Side-chain swaps in a minibinder against a DUF4377 domain-containing protein

The target is a DUF4377 domain-containing protein from Sphingobacteriaceae. Its binding site combines a largely hydrophobic helix at the start of the chain with nearby strands and loops.

Target sequence: MKKLLSILCIAVIAFTASSCKKETIVAPNNNQTILVNLRSQDWVTTDNGKNYTQIIDVPELDSYLTDHAGVLVYLTINDGVYEQVPEVYQGVSYSYTYSQGTVVLYAQSYDGAQTTPVPPNAIAKIVLVDSN

The binder has 83 residues arranged in three helices, and starts as: SKEVAKEQARLFFEFIAKALEAAEIFKSEKDLYRYVAQEAKNLIAELERIKLAAGGDPEVSRMYYKLKVILEMVIRELEKEIQ

Computed backbone of the complex, before any changes:
């Protein structure tokens, strides 16, 4: 009973969470750079911190770009030094998937077996590279 | 359109309400979790049908993928409790 309520609450939180700031830069060759503030409180977990998920709305990622672009993701934590994703950084594995309009970030311990602290505030740099 | 994407969101909250109502009826937690997991799977299928009928509408497609990720997390967690 409490477990079901917890799962449903997490689902609602994941649905209603929003990114407050987003900056998009369109290059002359139509490549796009999107900067997204990742707030620590917007990461959701259903397994007590073994896996964290953050869903990013990316309306720029239309059906054409989903099928024809490369999607690159980089993270920086408060210092402007960007790390490429996917990676393992300080014992945490960061990865992503994408589909039309959405990039989903995942964070878990490097082996998936341990709990980790919630990811800190960060900036995600998402680059859409048109491969046509 | 916005109206179809709002309907997709309404169906998600209807699922939440239905799952909460089921918790008042089911005596077995495993049967409850099986029921809710199946309802989540049924909702993903319905949302896909809505997306296909919308003919590539970007708002509808975005809502579908967002809800699919969330519902798959729900299914995964509930299925752990059934095992």
């Amino acid at each position: 009973m409490k477990k079901l309520l917890s799962i449903l609450c997490i689902a609602v939180i994941a649905f209603t969470a929003s990114s407050c700031k987003k900056e998009t830069i369109v290059a002359p060759n139509n490549n796009q750079t999107i900067l997204v503030n990742l707030r620590s409180q917007d990461w959701v977990t259903t397994d007590n911190g073994k896996n964290y998920t953050q869903i990013i709305d990316v309306p720029e990622l239309d059906s054409y770009l989903t099928d024809h672009a490369g999607v690159l993701v980089y993270l920086t934590i408060n210092d402007g030094v960007y790390e490429q994703v996917p990676e393992v950084y300080q014992g945490v594995s960061y990865s992503y998937t994408y589909s039309q309009g959405t990039v989903v970030l995942y964070a878990q311990s490097y082996d998936g077996a341990q709990t980790t602290p919630v990811p800190p505030n960060a900036i995600a740099k998402i680059v859409l590279v048109d491969s046509n | 359109s916005k109206e179809v994407a709002k309907e997709q969101a309404r169906l998600f909250f209807e699922f939440i309400a239905k799952a909460l109502e089921a918790a008042e009826i089911f005596k077995s937690e495993k049967d409850l979790y099986r029921y809710v997991a199946q309802e989540a799977k049924n909702l993903i299928a319905e949302l896909e049908r809505i997306k296909l009928a919308a003919g590539g509408d970007p708002e509808v497609s975005r809502m579908y993928y967002k809800l699919k990720v969330i519902l798959e997390m729900v299914i995964r967690e509930l299925e752990k409790e059934i095992q």

Every structure and every effect on binding described here is a computed estimate, and none is measured.

The target helix presents L4, I7, L8, A11, V12 and F15, which meet the binder's three helices. Binder helix 3 also reaches the target's strand residues I55, D57, S99 and V104 and its loop residues T46 and Q100. Each trial makes one or more swaps in the current lead, the best binder so far.

Trial 1. Does S61Q weaken or strengthen the binder's predicted grip on the target?

Result: Neither, the predicted grip is essentially unchanged. Serine at this helix 3 position rests against target Q100, and the longer glutamine does the same without finding another partner. The starting design remains the current lead.

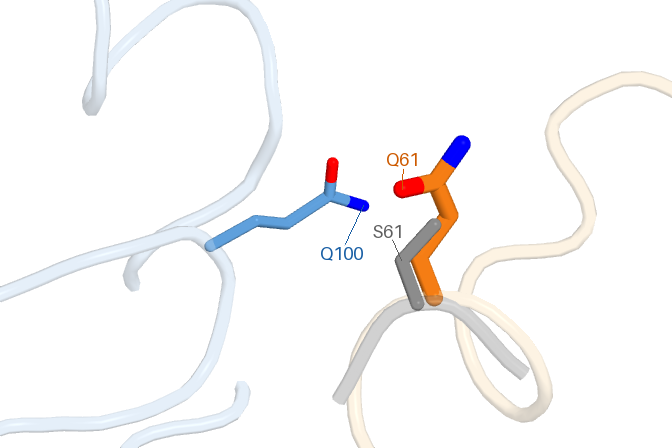
S61Q is shown beside target Q100, with the old side chain in gray, the new one in orange and the target in blue. Throughout, dashed lines are the polar contacts of just the one model drawn; the text follows the consensus of the predictions, so the two can differ.

Trial 2. Is the variant with L32M, K66M and E77Y expected to bind more tightly than the current lead?

Result: No, predicted binding is weaker. In the lead, binder L32 on helix 2 meets target M1 and L4. On helix 3, K66 hydrogen-bonds to the backbone of target F15, and E77 to target T46. Losing those bonds could matter, but the variant cannot be placed reliably, and no single swap can be blamed. All are dropped.

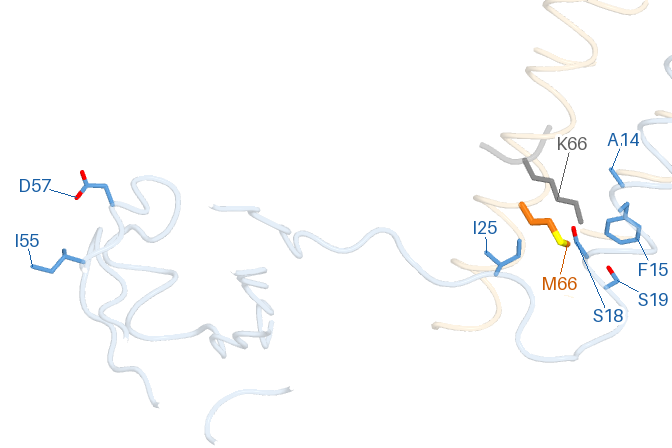
K66M is shown with nearby target residues, including F15, S18, I55 and D57.

Trial 3. How does A19L alter the modelled interaction between binder and target?

Result: The modelled interaction is diminished. Binder A19 on helix 1 sits against target L8. Leucine might seem a natural partner for another leucine, but the variant's position on the target is uncertain, so contacts cannot explain the loss. Alanine stays.

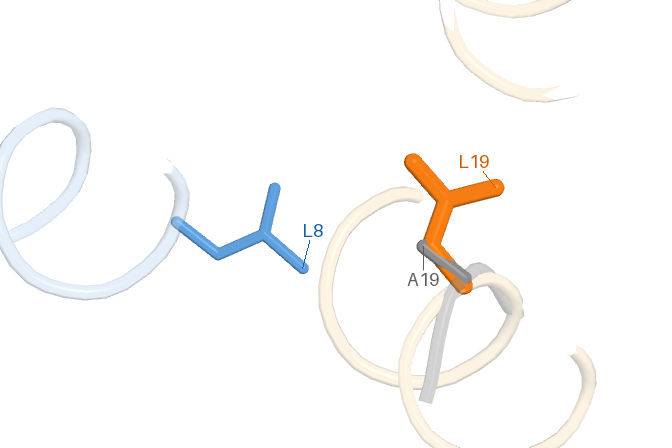
A19L is shown beside target L8.

Trial 4. After A19W, G56Q and E77F, does predicted binding go down?

Result: No, it is predicted to stay level. Binder W19 only grazes target L4 and L8, while loop position 56 skims target Q100 before and after. Binder F77 lies against target K3, I7 and T46, giving up the hydrogen bond to T46 but removing a negative charge near target D47. Elsewhere, binder L20 gains target L5, binder M73 gains target V44, and binder L78 loses target I7.

Gains and losses may cancel, and the swaps are not kept. Since tryptophan is tolerated at position 19 here, bulk alone is a poor explanation for the A19L result.

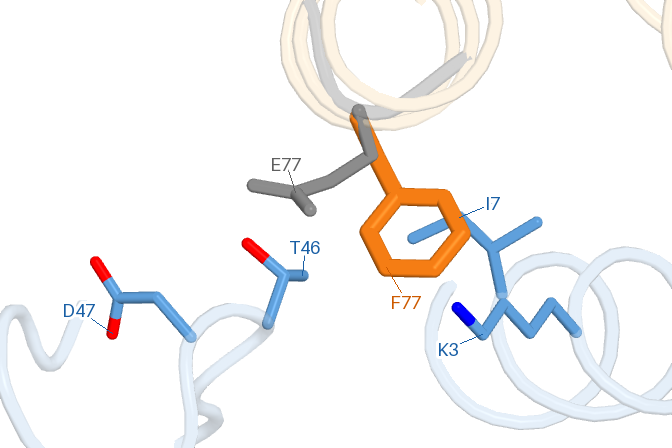
E77F is shown with target K3, I7, T46 and D47.

Trial 5. Is computed binding worse or better with F12W and V36F?

Result: It is computed to be worse. Binder F12 on helix 1 covers target A11 and F15, and binder V36 on helix 2 meets target L4. Both swaps enlarge side chains already touching the target helix, so crowding is plausible, though there is no dependable complex to confirm it. Neither is kept.

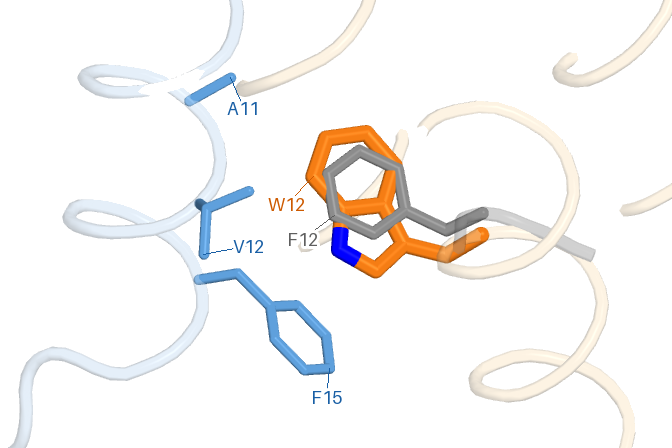
F12W is shown with target A11, V12 and F15.

Trial 6. Does I70F weaken predicted binding?

Result: Yes, and the predicted loss is large. Binder I70 on helix 3 nestles among target A11, A14, F15 and I55, where the target's helix meets a strand. The variant has no trustworthy placement, but a likely inference is that this space suits branched isoleucine much better than a broad, rigid ring. Isoleucine stays.

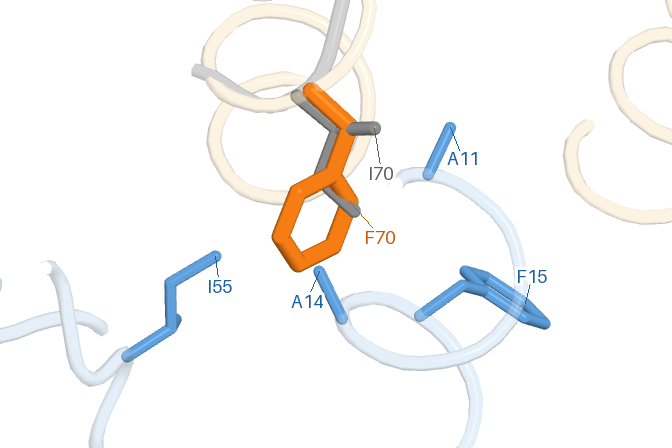
I70F, laid onto the earlier design's pose, is shown with target A11, A14, F15 and I55.

Trial 7. Do M63I and I70K weaken or strengthen the expected grip?

Result: They greatly weaken the expected grip. In the lead, binder M63 and I70 both touch target F15 from helix 3. The variant's arrangement is unresolved, but lysine at 70 would bring a charge into nonpolar surroundings, which is usually costly. That agrees with the sensitivity seen for I70F, although M63I may contribute. Both are discarded.

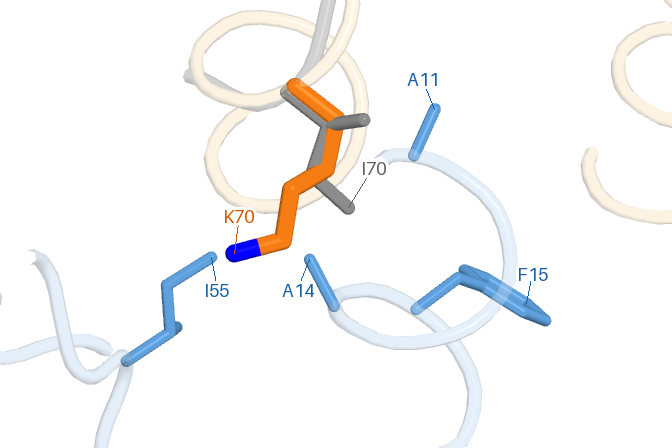
I70K, laid onto the earlier design's pose, is shown with target A11, A14, F15 and I55.

Trial 8. Is the variant with I16L and V69R predicted to bind more tightly than the current lead?

Result: No, it is predicted to bind more weakly. Binder I16 on helix 1 lies against target L8 and V12, and binder V69 on helix 3 against target I55 and V104. One swap reshapes a hydrophobic contact and the other puts a long, charged side chain into one. Either could hurt, and no reliable structure distinguishes them. The lead is unchanged.

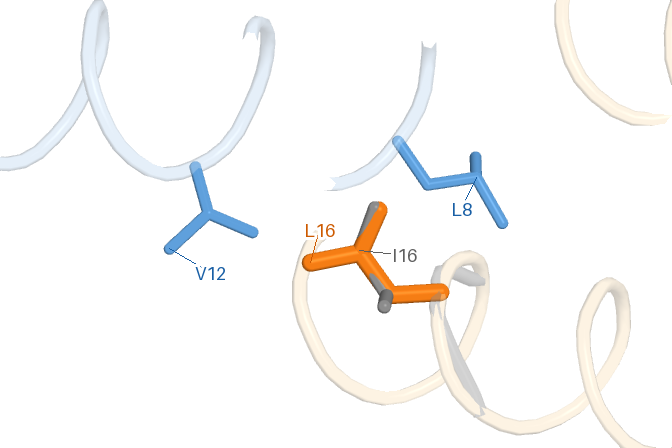
I16L, laid onto the earlier design's pose, is shown with target L8 and V12.

Trial 9. How do L20G and E81W alter the computed interaction?

Result: They leave the computed interaction about the same. Glycine at helix 1 position 20 gives up most of leucine's contact with target L8. Near the end of helix 3, tryptophan leans on target K3 as glutamate does, and binder M73 picks up target V44. These positions may be tolerant, or the effects may offset each other. Neither swap is adopted.

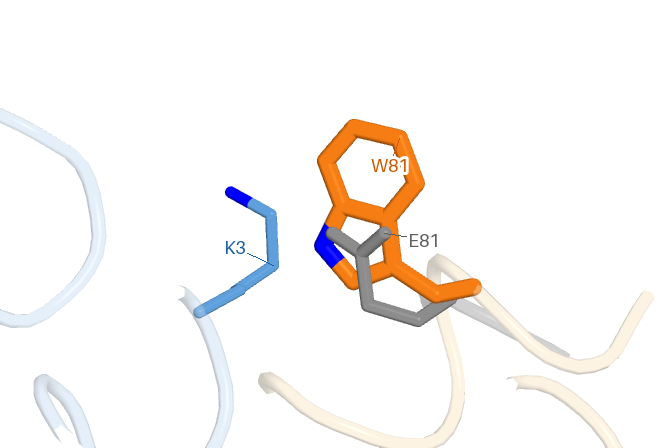
E81W is shown beside target K3.

Trial 10. Is predicted binding worse or better with the binder swaps F15W and E77A?

Result: It is predicted to be better. On helix 1, the binder's own F15 only brushes target L8, whereas the larger tryptophan settles against it. Alanine at 77 keeps contact with target I7 and T46, losing the hydrogen bond but also the like charge near target D47. Binder M73 again reaches target V44.

Fuller hydrophobic contact and relief of repulsion are both plausible causes, and this trial cannot separate them. Both swaps enter the current lead.

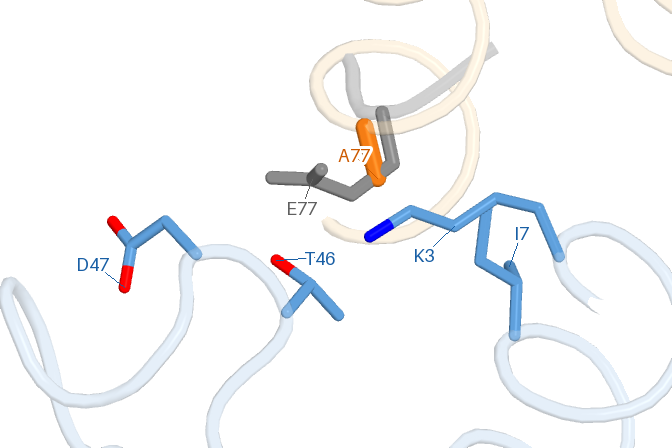
E77A is shown with target K3, I7, T46 and D47.

Trial 11. Does I82A weaken modelled binding?

Result: No, modelled binding looks unaffected. Neither residue at this position, at the end of helix 3, makes steady contact with the target. A salt bridge that the lead forms between binder K66 and target D57 disappears without evident cost. The swap is not kept.

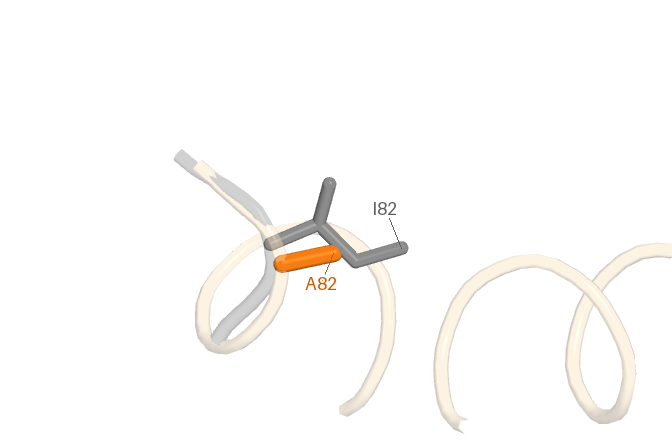
I82A is shown with no target residue close enough to draw.

Trial 12. Do F13Y, P58A and Y65N weaken or strengthen the predicted grip?

Result: They strengthen the predicted grip. On helix 3, binder Y65 simply rests against target S99 and Q100, whereas asparagine stays against S99 and hydrogen-bonds to it and to the Q100 backbone. On helix 1, binder Y13 keeps target F15 but loses target V12 in this model. Binder position 58, at the start of helix 3, only skims target Q100 either way, and binder K66 gains contact with target I55.

A short amide seems well suited to the polar patch, though no trial tests Y65N alone. All three swaps are carried forward.

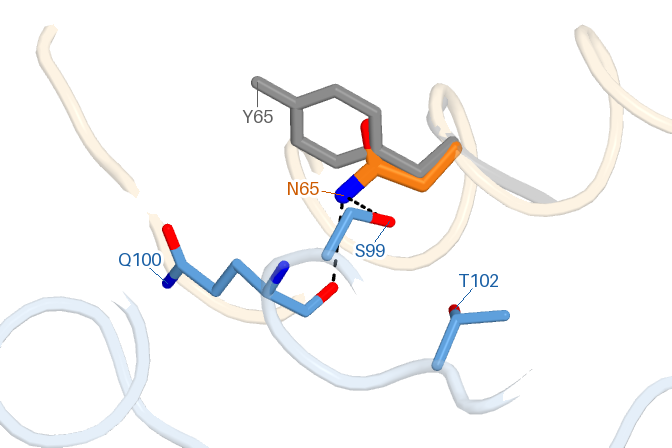
Y65N is shown with target S99, Q100 and T102.

Trial 13. Is the A19S variant expected to bind more tightly than the current lead?

Result: No, expected binding is essentially unchanged. Serine is close to alanine in size and keeps the contact with target L8, while its hydroxyl gains no hydrogen bond to the target. The lead retains alanine.

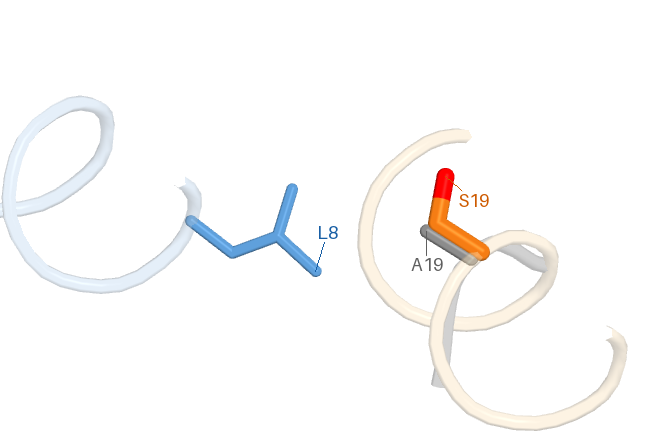
A19S is shown beside target L8.

Trial 14. How does S61T alter the predicted interaction?

Result: The predicted interaction is enhanced. Threonine touches target Q100, as do serine and the glutamine tried earlier, so the contacts do not explain the gain. A methyl group close to the backbone may fit more snugly, although glutamine was tested in a different background. S61T joins the current lead.

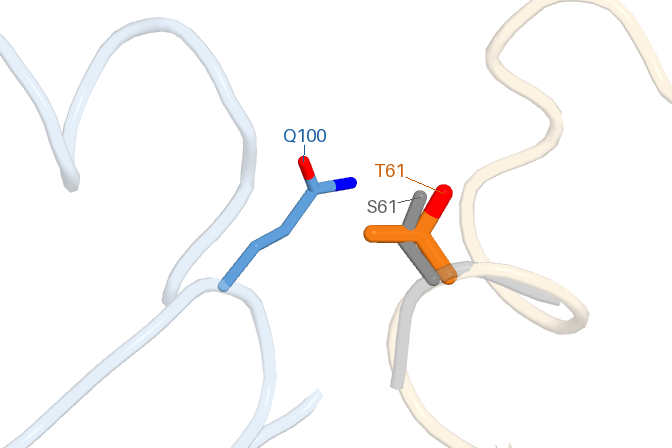
S61T is shown beside target Q100.

Trial 15. After E48K, does computed binding go down?

Result: Yes, computed binding goes down. Binder position 48 on helix 2 has no steady target contact as either glutamate or lysine, so the interface offers no explanation. The charge reversal might act through the binder's own fold or through longer-range electrostatics. Glutamate stays.

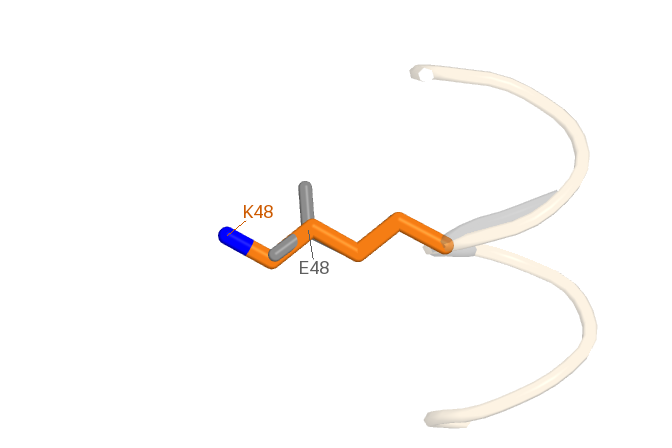
E48K is shown with no target residue close enough to draw.

Trial 16. Is modelled binding worse or better with E29W, L32K and E81D?

Result: Modelled binding is worse. On helix 2, binder E29 hydrogen-bonds to the backbone of target M1, but tryptophan makes no lasting contact. Binder L32 lies against target M1 and L4, but lysine merely grazes M1. Aspartate at 81 preserves the lead's salt bridge with target K3. Binder A23 gains target M1, while binder A77 loses target I7. A looser hold on the start of the target chain is a likely cause, and the swaps are dropped.

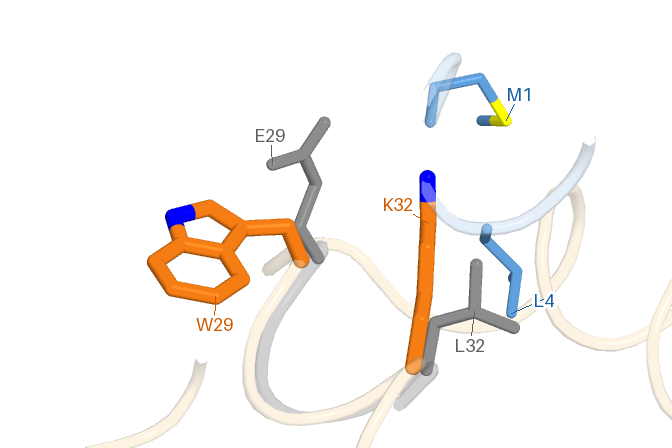
L32K and E29W are shown with target M1 and L4.

Trial 17. Do I16V and A77V weaken predicted binding?

Result: Yes, they are predicted to weaken it. Valine at 16 is a carbon shorter than isoleucine and scarcely reaches target L8 and V12. Valine at 77 meets target I7 and T46, just as alanine does. Binder F12 gains target V12, but binder Y33 loses target L4 and binder L78 loses target I7. Thinner contact along the target helix may explain the result, with either swap contributing. Neither is kept.

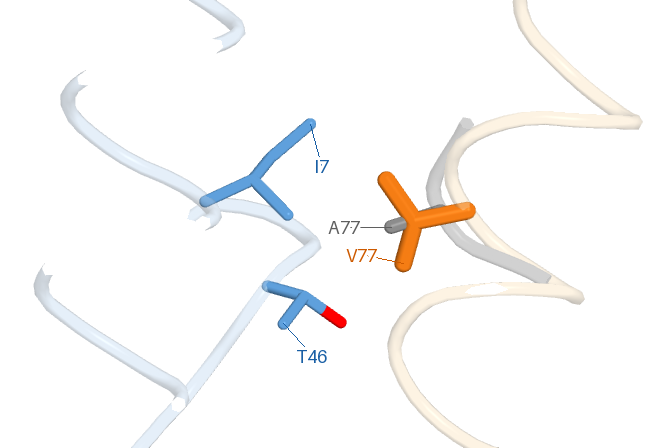
A77V is shown with target I7 and T46.

Trial 18. Is the variant with Y33F, I70V and V74M computed to bind more tightly than the current lead?

Result: No, computed binding is weaker. Valine at 70 still meets target A11, A14 and F15 but no longer reaches target I55, and binder A77 loses target I7. Binder F33 on helix 2 touches target K3 as well as L4, binder M74 on helix 3 touches target A11 as well as I7, and binder M73 gains target T53.

The added contacts apparently do not compensate. Losing the link between the target's helix and strand at binder position 70 is a reasonable suspect, though I70V is not tested alone. The lead stands.

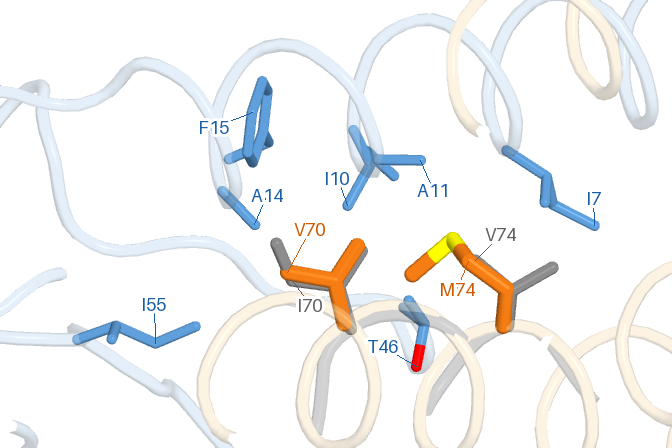
I70V and V74M are shown with nearby target residues, including I7, A11, A14, F15 and I55.

The best design overall is the one from trial 14, carrying F13Y, F15W, P58A, S61T, Y65N and E77A. It is predicted to bind far better than the starting design, and its interface is modelled with confidence.

Final sequence: SKEVAKEQARLFYEWIAKALEAAEIFKSEKDLYRYVAQEAKNLIAELERIKLAAGGDAEVTRMYNKLKVILEMVIRALEKEIQ

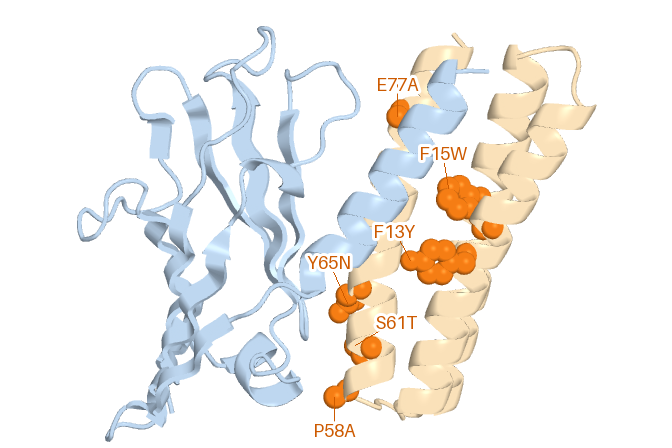
The whole final complex is shown with the target in pale blue, the binder in pale orange and the side chains that differ from the start as orange spheres.

The predictions favor a closely fitted hydrophobic surface along the target helix. Binder A9, F12, Y13, M63 and L67 surround target F15, while binder W15, I16, A19 and L20 cover target L8. Binder L32, Y33 and V36 hold target L4, and binder V74, A77 and L78 meet target I7. The clearest preference is for isoleucine at binder position 70, spanning the target's helix and strand, with V69 beside it. Isoleucine also appears preferable at 16, although its replacements come only with other swaps.

Around that core, the predictions favor compact polar residues, T61 and N65, facing the target's S99 and Q100 patch, and a small, uncharged residue at 77 near target D47. Of these, only T61 is shown to help by itself. The final model also pairs binder R62 and K66 with target D57, binder E81 with target K3, and binder E29 with the backbone of target M1.

The predictions disfavor phenylalanine at binder position 70, leucine at 19 and lysine at 48. Combined swaps also argue against charges at the hydrophobic positions 32, 69 and 70, against shortening 16 or 70, and against enlarging 12 and 36 together. At this site, matching shape and polarity appears to matter more than adding bulk.